Substitutions in a minibinder against a FidL-like membrane protein

The target is a FidL-like membrane protein from Enterobacteriaceae.

Target sequence: MKNKSCYLALAITAGIVVSIYAYTQIKPAFAFTKEMSCQSRHTLIHDNLTLDVNYGFTFGNHQGELTIHGVATENNQHAQIRRIVSFSYAKNSGVYILHSQRLESLSGDESDESSVNAHFPAFFYETGKDTLVKIERDKFNTPVIYMQMMPVFYCKTFS

Starting binder sequence: GIIPIDFPFYNGGINFSEDMNKDERKQQKKALIKLIKKLIKKTKGKDKKLTKKLKKILKEAKNMKDVNVIKGFEVYVKVQRALYEAMQEQ

Modelled complex:
Amino acid sequence: MKNKSCYLALAITAGIVVSIYAYTQIKPAFAFTKEMSCQSRHTLIHDNLTLDVNYGFTFGNHQGELTIHGVATENNQHAQIRRIVSFSYAKNSGVYILHSQRLESLSGDESDESSVNAHFPAFFYETGKDTLVKIERDKFNTPVIYMQMMPVFYCKTFS
Amino acid sequence: GIIPIDFPFYNGGINFSEDMNKDERKQQKKALIKLIKKLIKKTKGKDKKLTKKLKKILKEAKNMKDVNVIKGFEVYVKVQRALYEAMQEQ
Repeated sequence: MKNKSCYLALAITAGIVVSIYAYTQIKPAFAFTKEMSCQSRHTLIHDNLTLDVNYGFTFGNHQGELTIHGVATENNQHAQIRRIVSFSYAKNSGVYILHSQRLESLSGDESDESSVNAHFPAFFYETGKDTLVKIERDKFNTPVIYMQMMPVFYCKTFS
Repeated sequence: GIIPIDFPFYNGGINFSEDMNKDERKQQKKALIKLIKKLIKKTKGKDKKLTKKLKKILKEAKNMKDVNVIKGFEVYVKVQRALYEAMQEQ
């Protein structure tokens, strides 16, 4: 009786340990199929320029997308921005290095017919360009994305 | 969030890149130092905590001996984080 109860307790404990261990071994595989997705809106006003743009970031399994959707107004001329930048990324010393792989202009995009590209890093409008990104979370657990040549992205997730 | 920001970053601002040669990276370091000095001038007498943070970052920027791309970017991030945190406290 007491030996059976002892063996049962050991078996249950072993089952829990094996389950936790299996979870920790499986979790990385499931994690690489999950994406971090968030959106940030900038309204940038500088001299004759207004950029009112929504930026969507998706990261997962060393691949990601930057969706750029908004309006640039310069000297009372407006241009629609509707693009997707597909990129690869790698992490080095806590910094993400993004590499642009593909550009897609969506219906209604006017970026190439205007001077709007000159207001963005080359990563946004050319393939084969790198940019450095650091992603942190603030006290509200919201992603904060730091990218060179851009204002900070306060990048809200959809829950 | 809407962020109406007057950044030198937008107008061909600071960009540390692995494609840059040593002299180009030194020029980016100088631009970063100039930016931090400009920010200190704007915050002095208005936000003591932010000014103190920026002075500390300025010292770090000046002490970069080899302008490593990652290190240069990390100092840039410190500037941006300090500004972001100050905006949240208002």

Nothing here is measured: all structures and effects on binding are computed predictions.

The first mutant combines the loop substitutions F7N and E18G. The binder's Phe7 rests against target Pro151, and its Glu18 grazes target Ile97. Predicted affinity increases, and the mutant becomes the running best. Asn7 only brushes Pro151 and Gly18 makes no lasting contact, but binder Tyr10 now reaches target Met150 and Pro151, while binder Glu74 loses its salt bridge to Lys134. Smaller side chains may let the loop settle differently, though neither substitution can be credited alone.

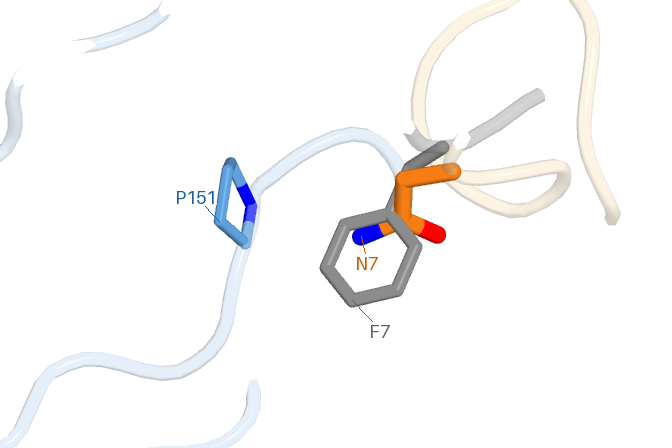
F7N beside target Pro151, with the old side chain in gray, the new one in orange and target residues in blue. In every panel, a dashed line is a polar contact in that particular model; only those that persist from model to model count as bonds in the text.

N15Q lengthens the binder's Asn15, a loop residue that hydrogen-bonds to target Gln148 and lies against Met149. It scores below the running best. Gln15 touches Gln148 but loses both the hydrogen bond and the Met149 contact, and binder Tyr10 rearranges. The extra methylene probably carries the amide out of bonding position.

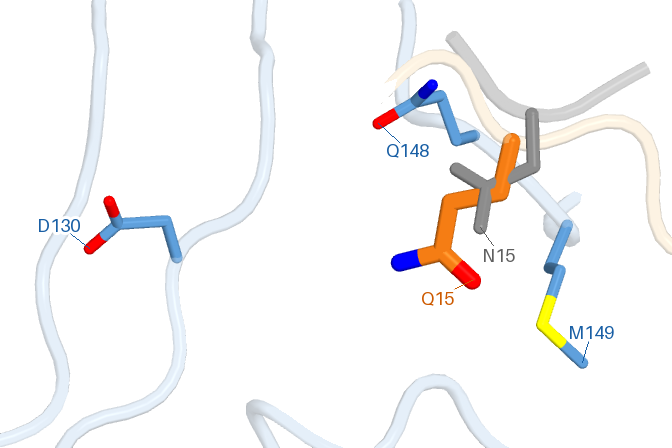
N15Q with target Asp130, Gln148 and Met149.

The next mutant pairs F16H with I70L. Binder Phe16, in the loop, hydrogen-bonds through its backbone to target Gln148, and Ile70, on helix 3, contacts target Val95. The calculation strongly disfavors the pair. Leu70 adds target Leu132, but His16 loses the backbone bond and the binder moves on the target. Any residue could supply that backbone, so the phenyl ring may matter by holding the loop in shape.

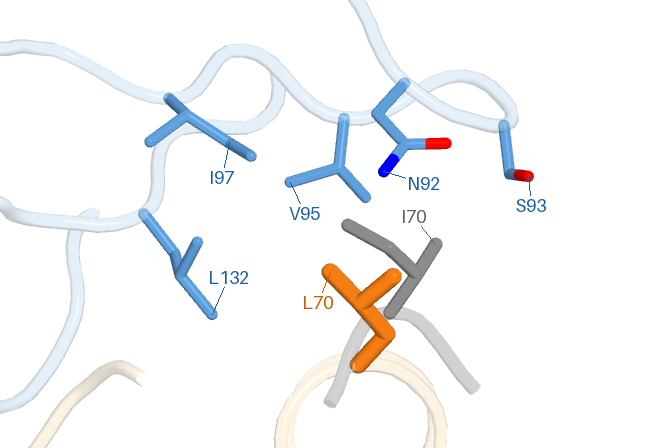
I70L among target Asn92, Ser93, Val95, Ile97 and Leu132.

I2V and I70M alter the binder's loop residue Ile2, which touches target Thr43, and again Ile70 beside Val95. Predicted affinity decreases. Both new residues keep the same partners, and binder Tyr10 trades target Pro151 for Leu49, so the contacts offer little explanation.

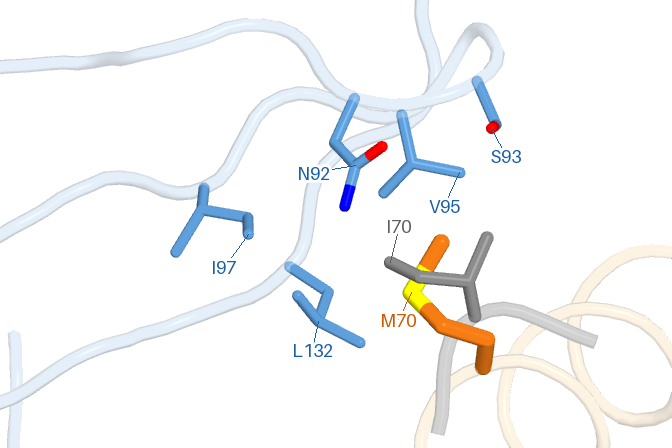
I70M among target Asn92, Ser93, Val95, Ile97 and Leu132.

F16N and Y76N replace two binder aromatics that meet target Gln148, Phe16 through its backbone and Tyr76 from helix 3. This mutant scores far below the running best. Asn16 merely skims target Met149, Asn76 has no stable partner, and the binder shifts, breaking the bond from its Asn15 to Gln148. Small polar side chains probably cannot support the arrangement around that glutamine.

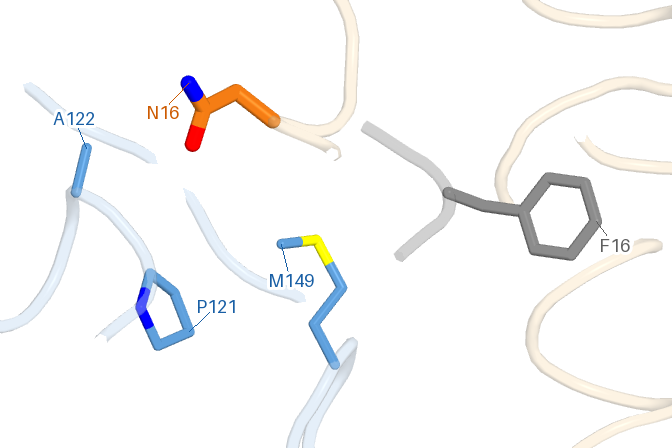
F16N near target Pro121, Ala122 and Met149, with the old binder superimposed on the new pose.

D6E extends the binder's Asp6, a loop residue with no persistent target contact in the running best. Predicted affinity is essentially unchanged, and the substitution is not kept. Glu6 grazes target Ile45. Binder Pro4 gains contacts while Tyr10 loses some, which suggests that the loop can exchange contacts at little cost.

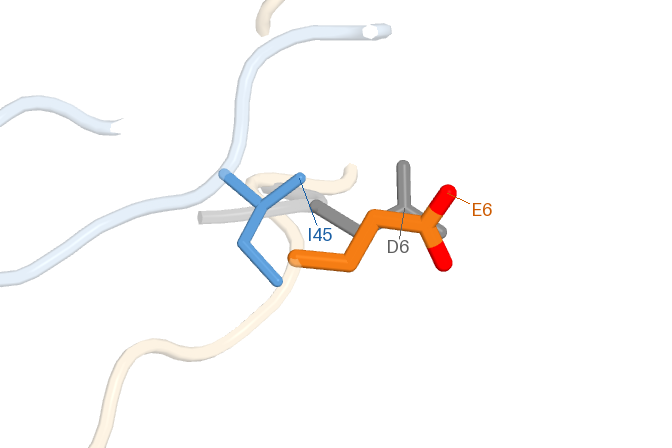
D6E near target Ile45, with the old binder superimposed on the new pose.

Y10W and F16Y enlarge two rings in the binder's loop. Tyr10 touches target Leu44, His119, Met150 and Pro151 and hydrogen-bonds to the His119 backbone, while Phe16 makes its backbone bond to Gln148. Predicted affinity falls sharply. The model cannot place this mutant reliably, so its contacts are unknown. Either larger ring might disturb the loop.

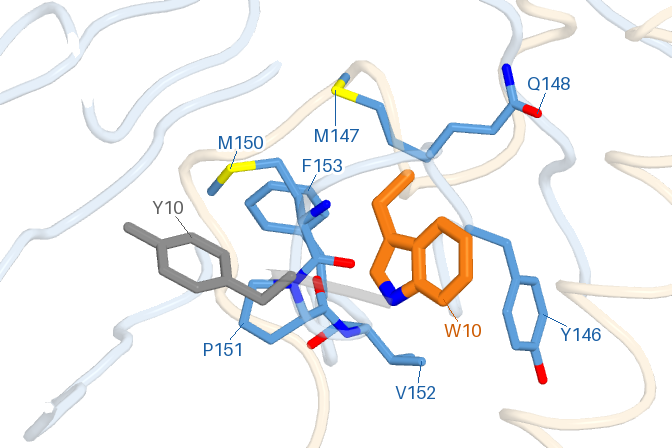
Y10W near target Tyr146, Gln148, Met150 and Pro151, with the mutant superimposed on the earlier design's pose.

In I2F with Y76D, the binder residues replaced are Ile2, against target Thr43, and Tyr76, against target Gln148. The pair is heavily disfavored by the calculation, and no dependable binding arrangement emerges. Burying a charge where a ring used to sit could be costly, but Phe2 may share the blame.

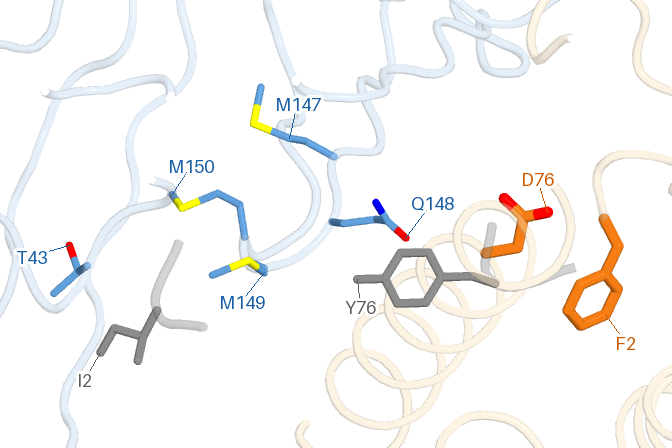
Y76D and I2F with target Thr43 and Met147 through Met150, with the mutant superimposed on the earlier design's pose.

Another mutant carries I5L and Y84M. The binder's loop residue Ile5 lightly touches target Leu44 and Ile45, and Tyr84 on helix 3 covers target Val144, Val152 and Tyr154. It scores below the running best. Leu5 makes no lasting contact, Met84 loses Val152, and binder Tyr10 gives up part of its hold. A flexible methionine may cover this hydrophobic patch less well than a broad ring.

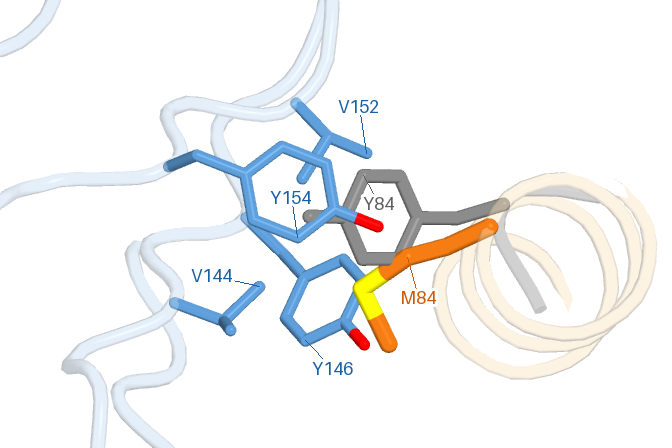
Y84M with target Val144, Tyr146, Val152 and Tyr154.

I14V trims a binder loop residue that skims target Gln148 and Met149, and Q88R changes a helix 3 residue with no regular target partner. The calculation favors this mutant, making it the new running best. Val14 behaves much as isoleucine does, whereas Arg88 forms a salt bridge with target Asp138 and lies against Phe140. Arginine suits a site with an acid next to an aromatic ring, so it is the likelier contributor, although it is not tested alone.

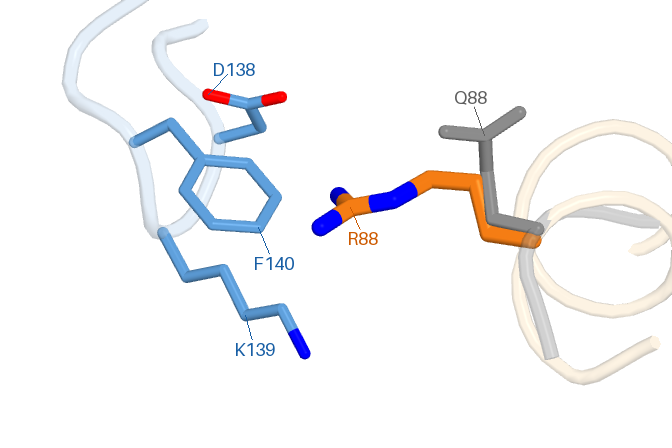
Q88R with target Asp138, Lys139 and Phe140.

N15Q returns, now with V69E. Binder Asn15 still engages target Gln148 and Met149, and Val69 contacts target Leu132. Predicted affinity decreases. Gln15 again loses the hydrogen bond, and Glu69 keeps the Leu132 contact but brings a charge to a nonpolar neighbor. Both could carry a cost.

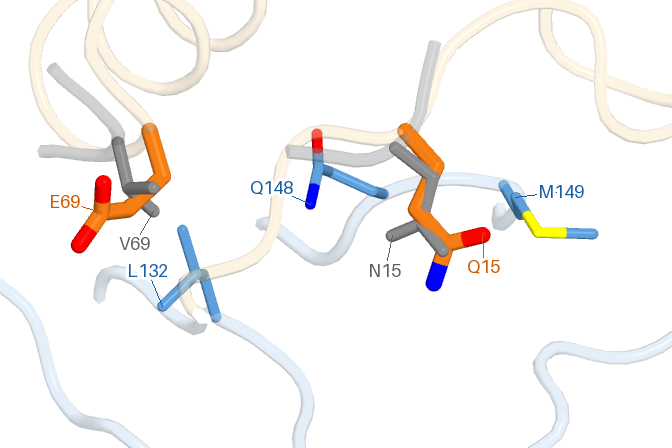
N15Q and V69E with target Leu132, Gln148 and Met149.

N15Q is then made alone in the running best, replacing the same binder asparagine beside target Gln148 and Met149. The result scores lower. Gln15 retains only Met149, and binder Glu89 picks up target Lys139. The recurring loss of the hydrogen bond suggests that side-chain length matters here, even with the same amide group.

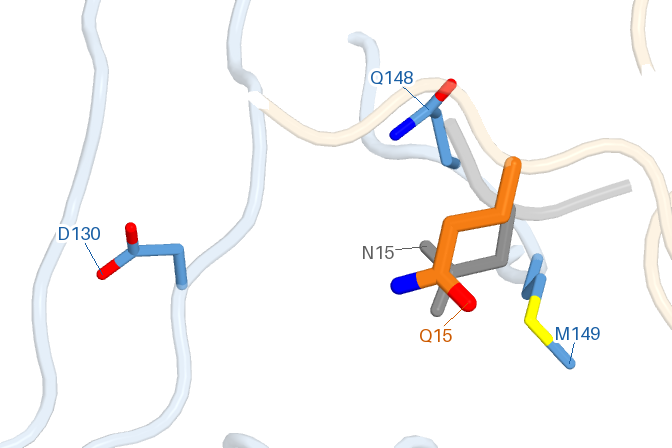
N15Q shown with target Asp130, Gln148 and Met149.

D6W and Y10H both fall in the binder's loop. Asp6 has no stable partner, while Tyr10 now contacts target Leu44, His46, Leu51 and His119, hydrogen-bonding to the last. The mutant is disfavored by the calculation. Trp6 reaches target Pro151, but His10 disengages, and one new contact probably does not repay what the tyrosine supplied.

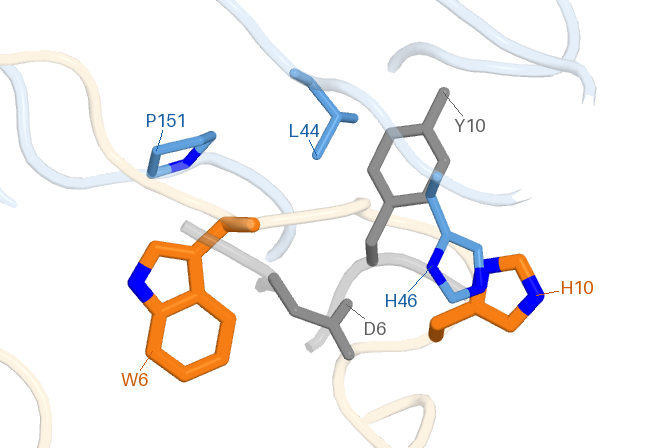
Y10H and D6W with target Leu44, His46 and Pro151, with the old binder superimposed on the new pose.

I70W and R81K lie on helix 3, where binder Ile70 touches target Val95 and Arg81 forms a salt bridge with target Glu136 while resting on Tyr146. Predicted affinity drops steeply. Yet Trp70 adds target Asn92, Ile97 and Leu132, and Lys81 keeps both of arginine's partners. The contacts do not explain the drop: touching more of the target need not mean fitting it better.

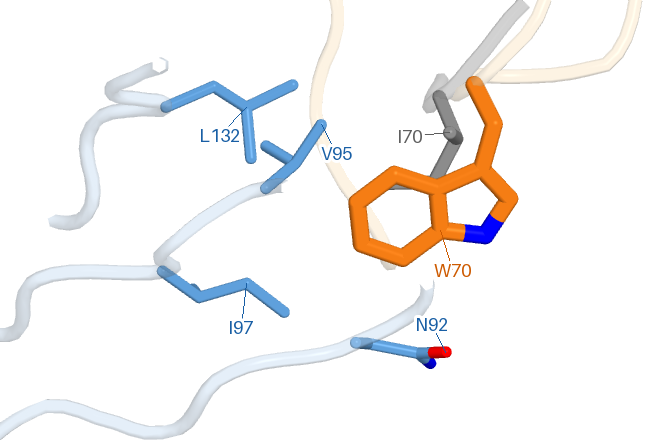
I70W with target Asn92, Val95, Ile97 and Leu132.

N15H and Q80Y replace binder Asn15, the partner of target Gln148 and Met149, and Gln80, which meets target Tyr146 and Val152 from helix 3. This mutant scores far below the running best. The binder repositions, with His15 now at target His42 and Leu44 and Tyr80 at Gln148, while binder Tyr84 loses Val152. The rings may be too bulky for the original fit.

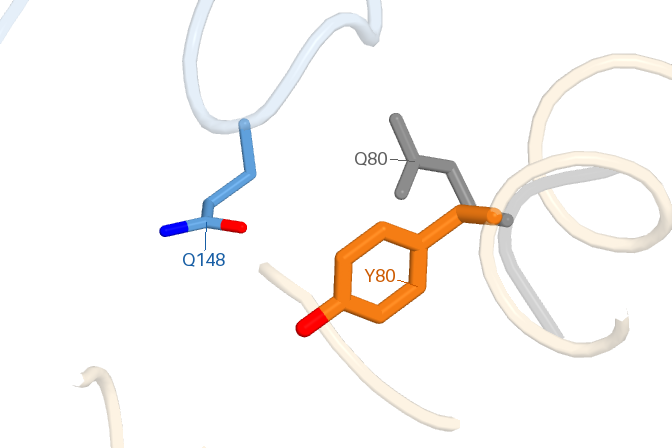
Q80Y beside target Gln148, with the old binder superimposed on the new pose.

F73T and Y84W change two aromatics on helix 3. Binder Phe73 spans target Val95, Leu132, Val133, Lys134 and Gln148. Tyr84 covers its hydrophobic patch and, in this running best, hydrogen-bonds to target Asp138. The calculation strongly disfavors the mutant and finds no trustworthy placement for it. Threonine is probably too small to fill the phenylalanine's site, and tryptophan lacks tyrosine's hydroxyl, but their effects cannot be separated.

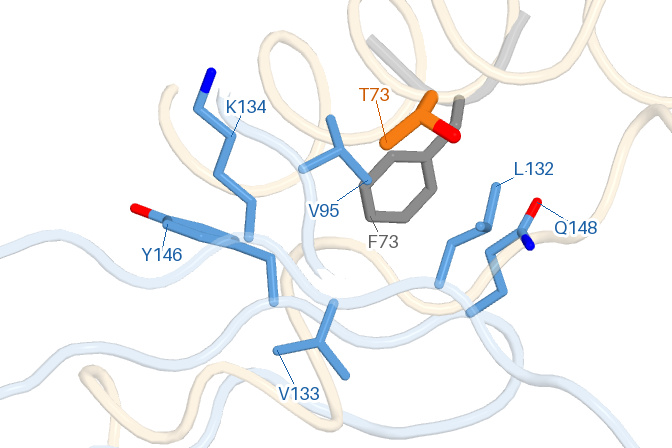
F73T among target Val95, Leu132, Val133, Lys134, Tyr146 and Gln148, with the mutant superimposed on the earlier design's pose.

G18M puts a side chain back at a binder loop position where glycine makes no lasting contact. Predicted affinity increases, and this mutant takes over as the running best. Met18 nestles against target Ile97 and Leu132, and binder Arg88 also gains target Tyr154. The gain belongs to this single substitution, probably because a flexible, nonpolar chain covers a hydrophobic surface that glycine cannot reach and the original glutamate suits poorly.

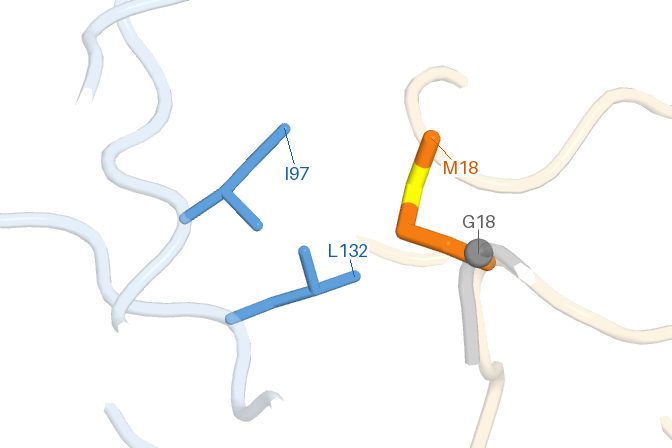
G18M with target Ile97 and Leu132.

I3T makes the binder's Ile3, a loop residue touching target Pro151, smaller and more polar. It scores about level with the running best and is not adopted. Thr3 loses the contact, which suggests that it contributes little.

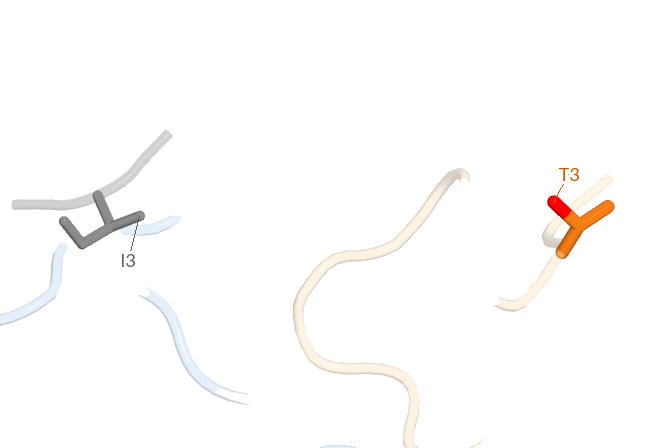
I3T with no target residue close enough to draw, with the old binder superimposed on the new pose.

The best design overall is the G18M mutant, which differs from the start by F7N, I14V, E18M and Q88R. It scores far above the starting binder, and its modelled interface is confident.

Final binder sequence: GIIPIDNPFYNGGVNFSMDMNKDERKQQKKALIKLIKKLIKKTKGKDKKLTKKLKKILKEAKNMKDVNVIKGFEVYVKVQRALYEAMREQ

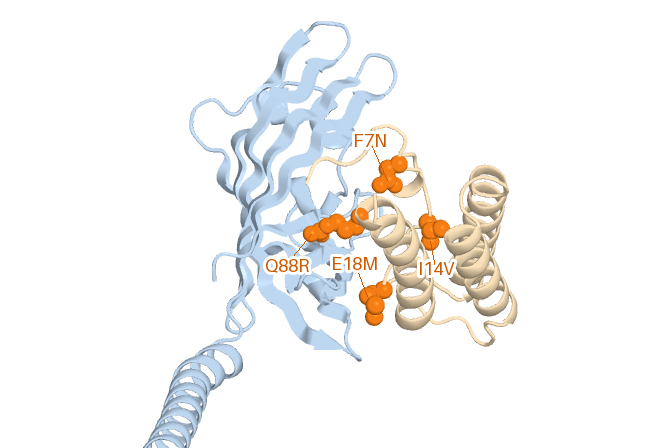
The final complex, with the target in pale blue, the binder in pale orange and side chains that differ from the start as orange spheres.

The predictions favor a binder that lays helix 3 across the target's strands. Phe73 sits among target Val95, Leu132 and Lys134, with Ile70 alongside, and Val77 and Gln80 meet target Tyr146. Tyr84 covers target Val144, Val152 and Tyr154 while bonding to Asp138. Positive side chains at binder positions 81 and 88 match target Glu136 and Asp138. Around target Gln148, the favored arrangement is a short amide at binder position 15, phenylalanine at 16 and tyrosine at 76. A flexible hydrophobic residue at 18 is favored for target Ile97 and Leu132.

The clearest thing to avoid, by these predictions, is lengthening binder Asn15. Mutants that replace Tyr10, Phe16, Ile70, Phe73, Tyr76, Gln80 or Tyr84 also score lower, though always with a second substitution present, and Tyr10 is not among the final design's contacts. Binder positions 3 and 6 appear more tolerant. The calculation favors preserving the central fit while giving idle positions nearby a side chain that matches the adjacent target surface.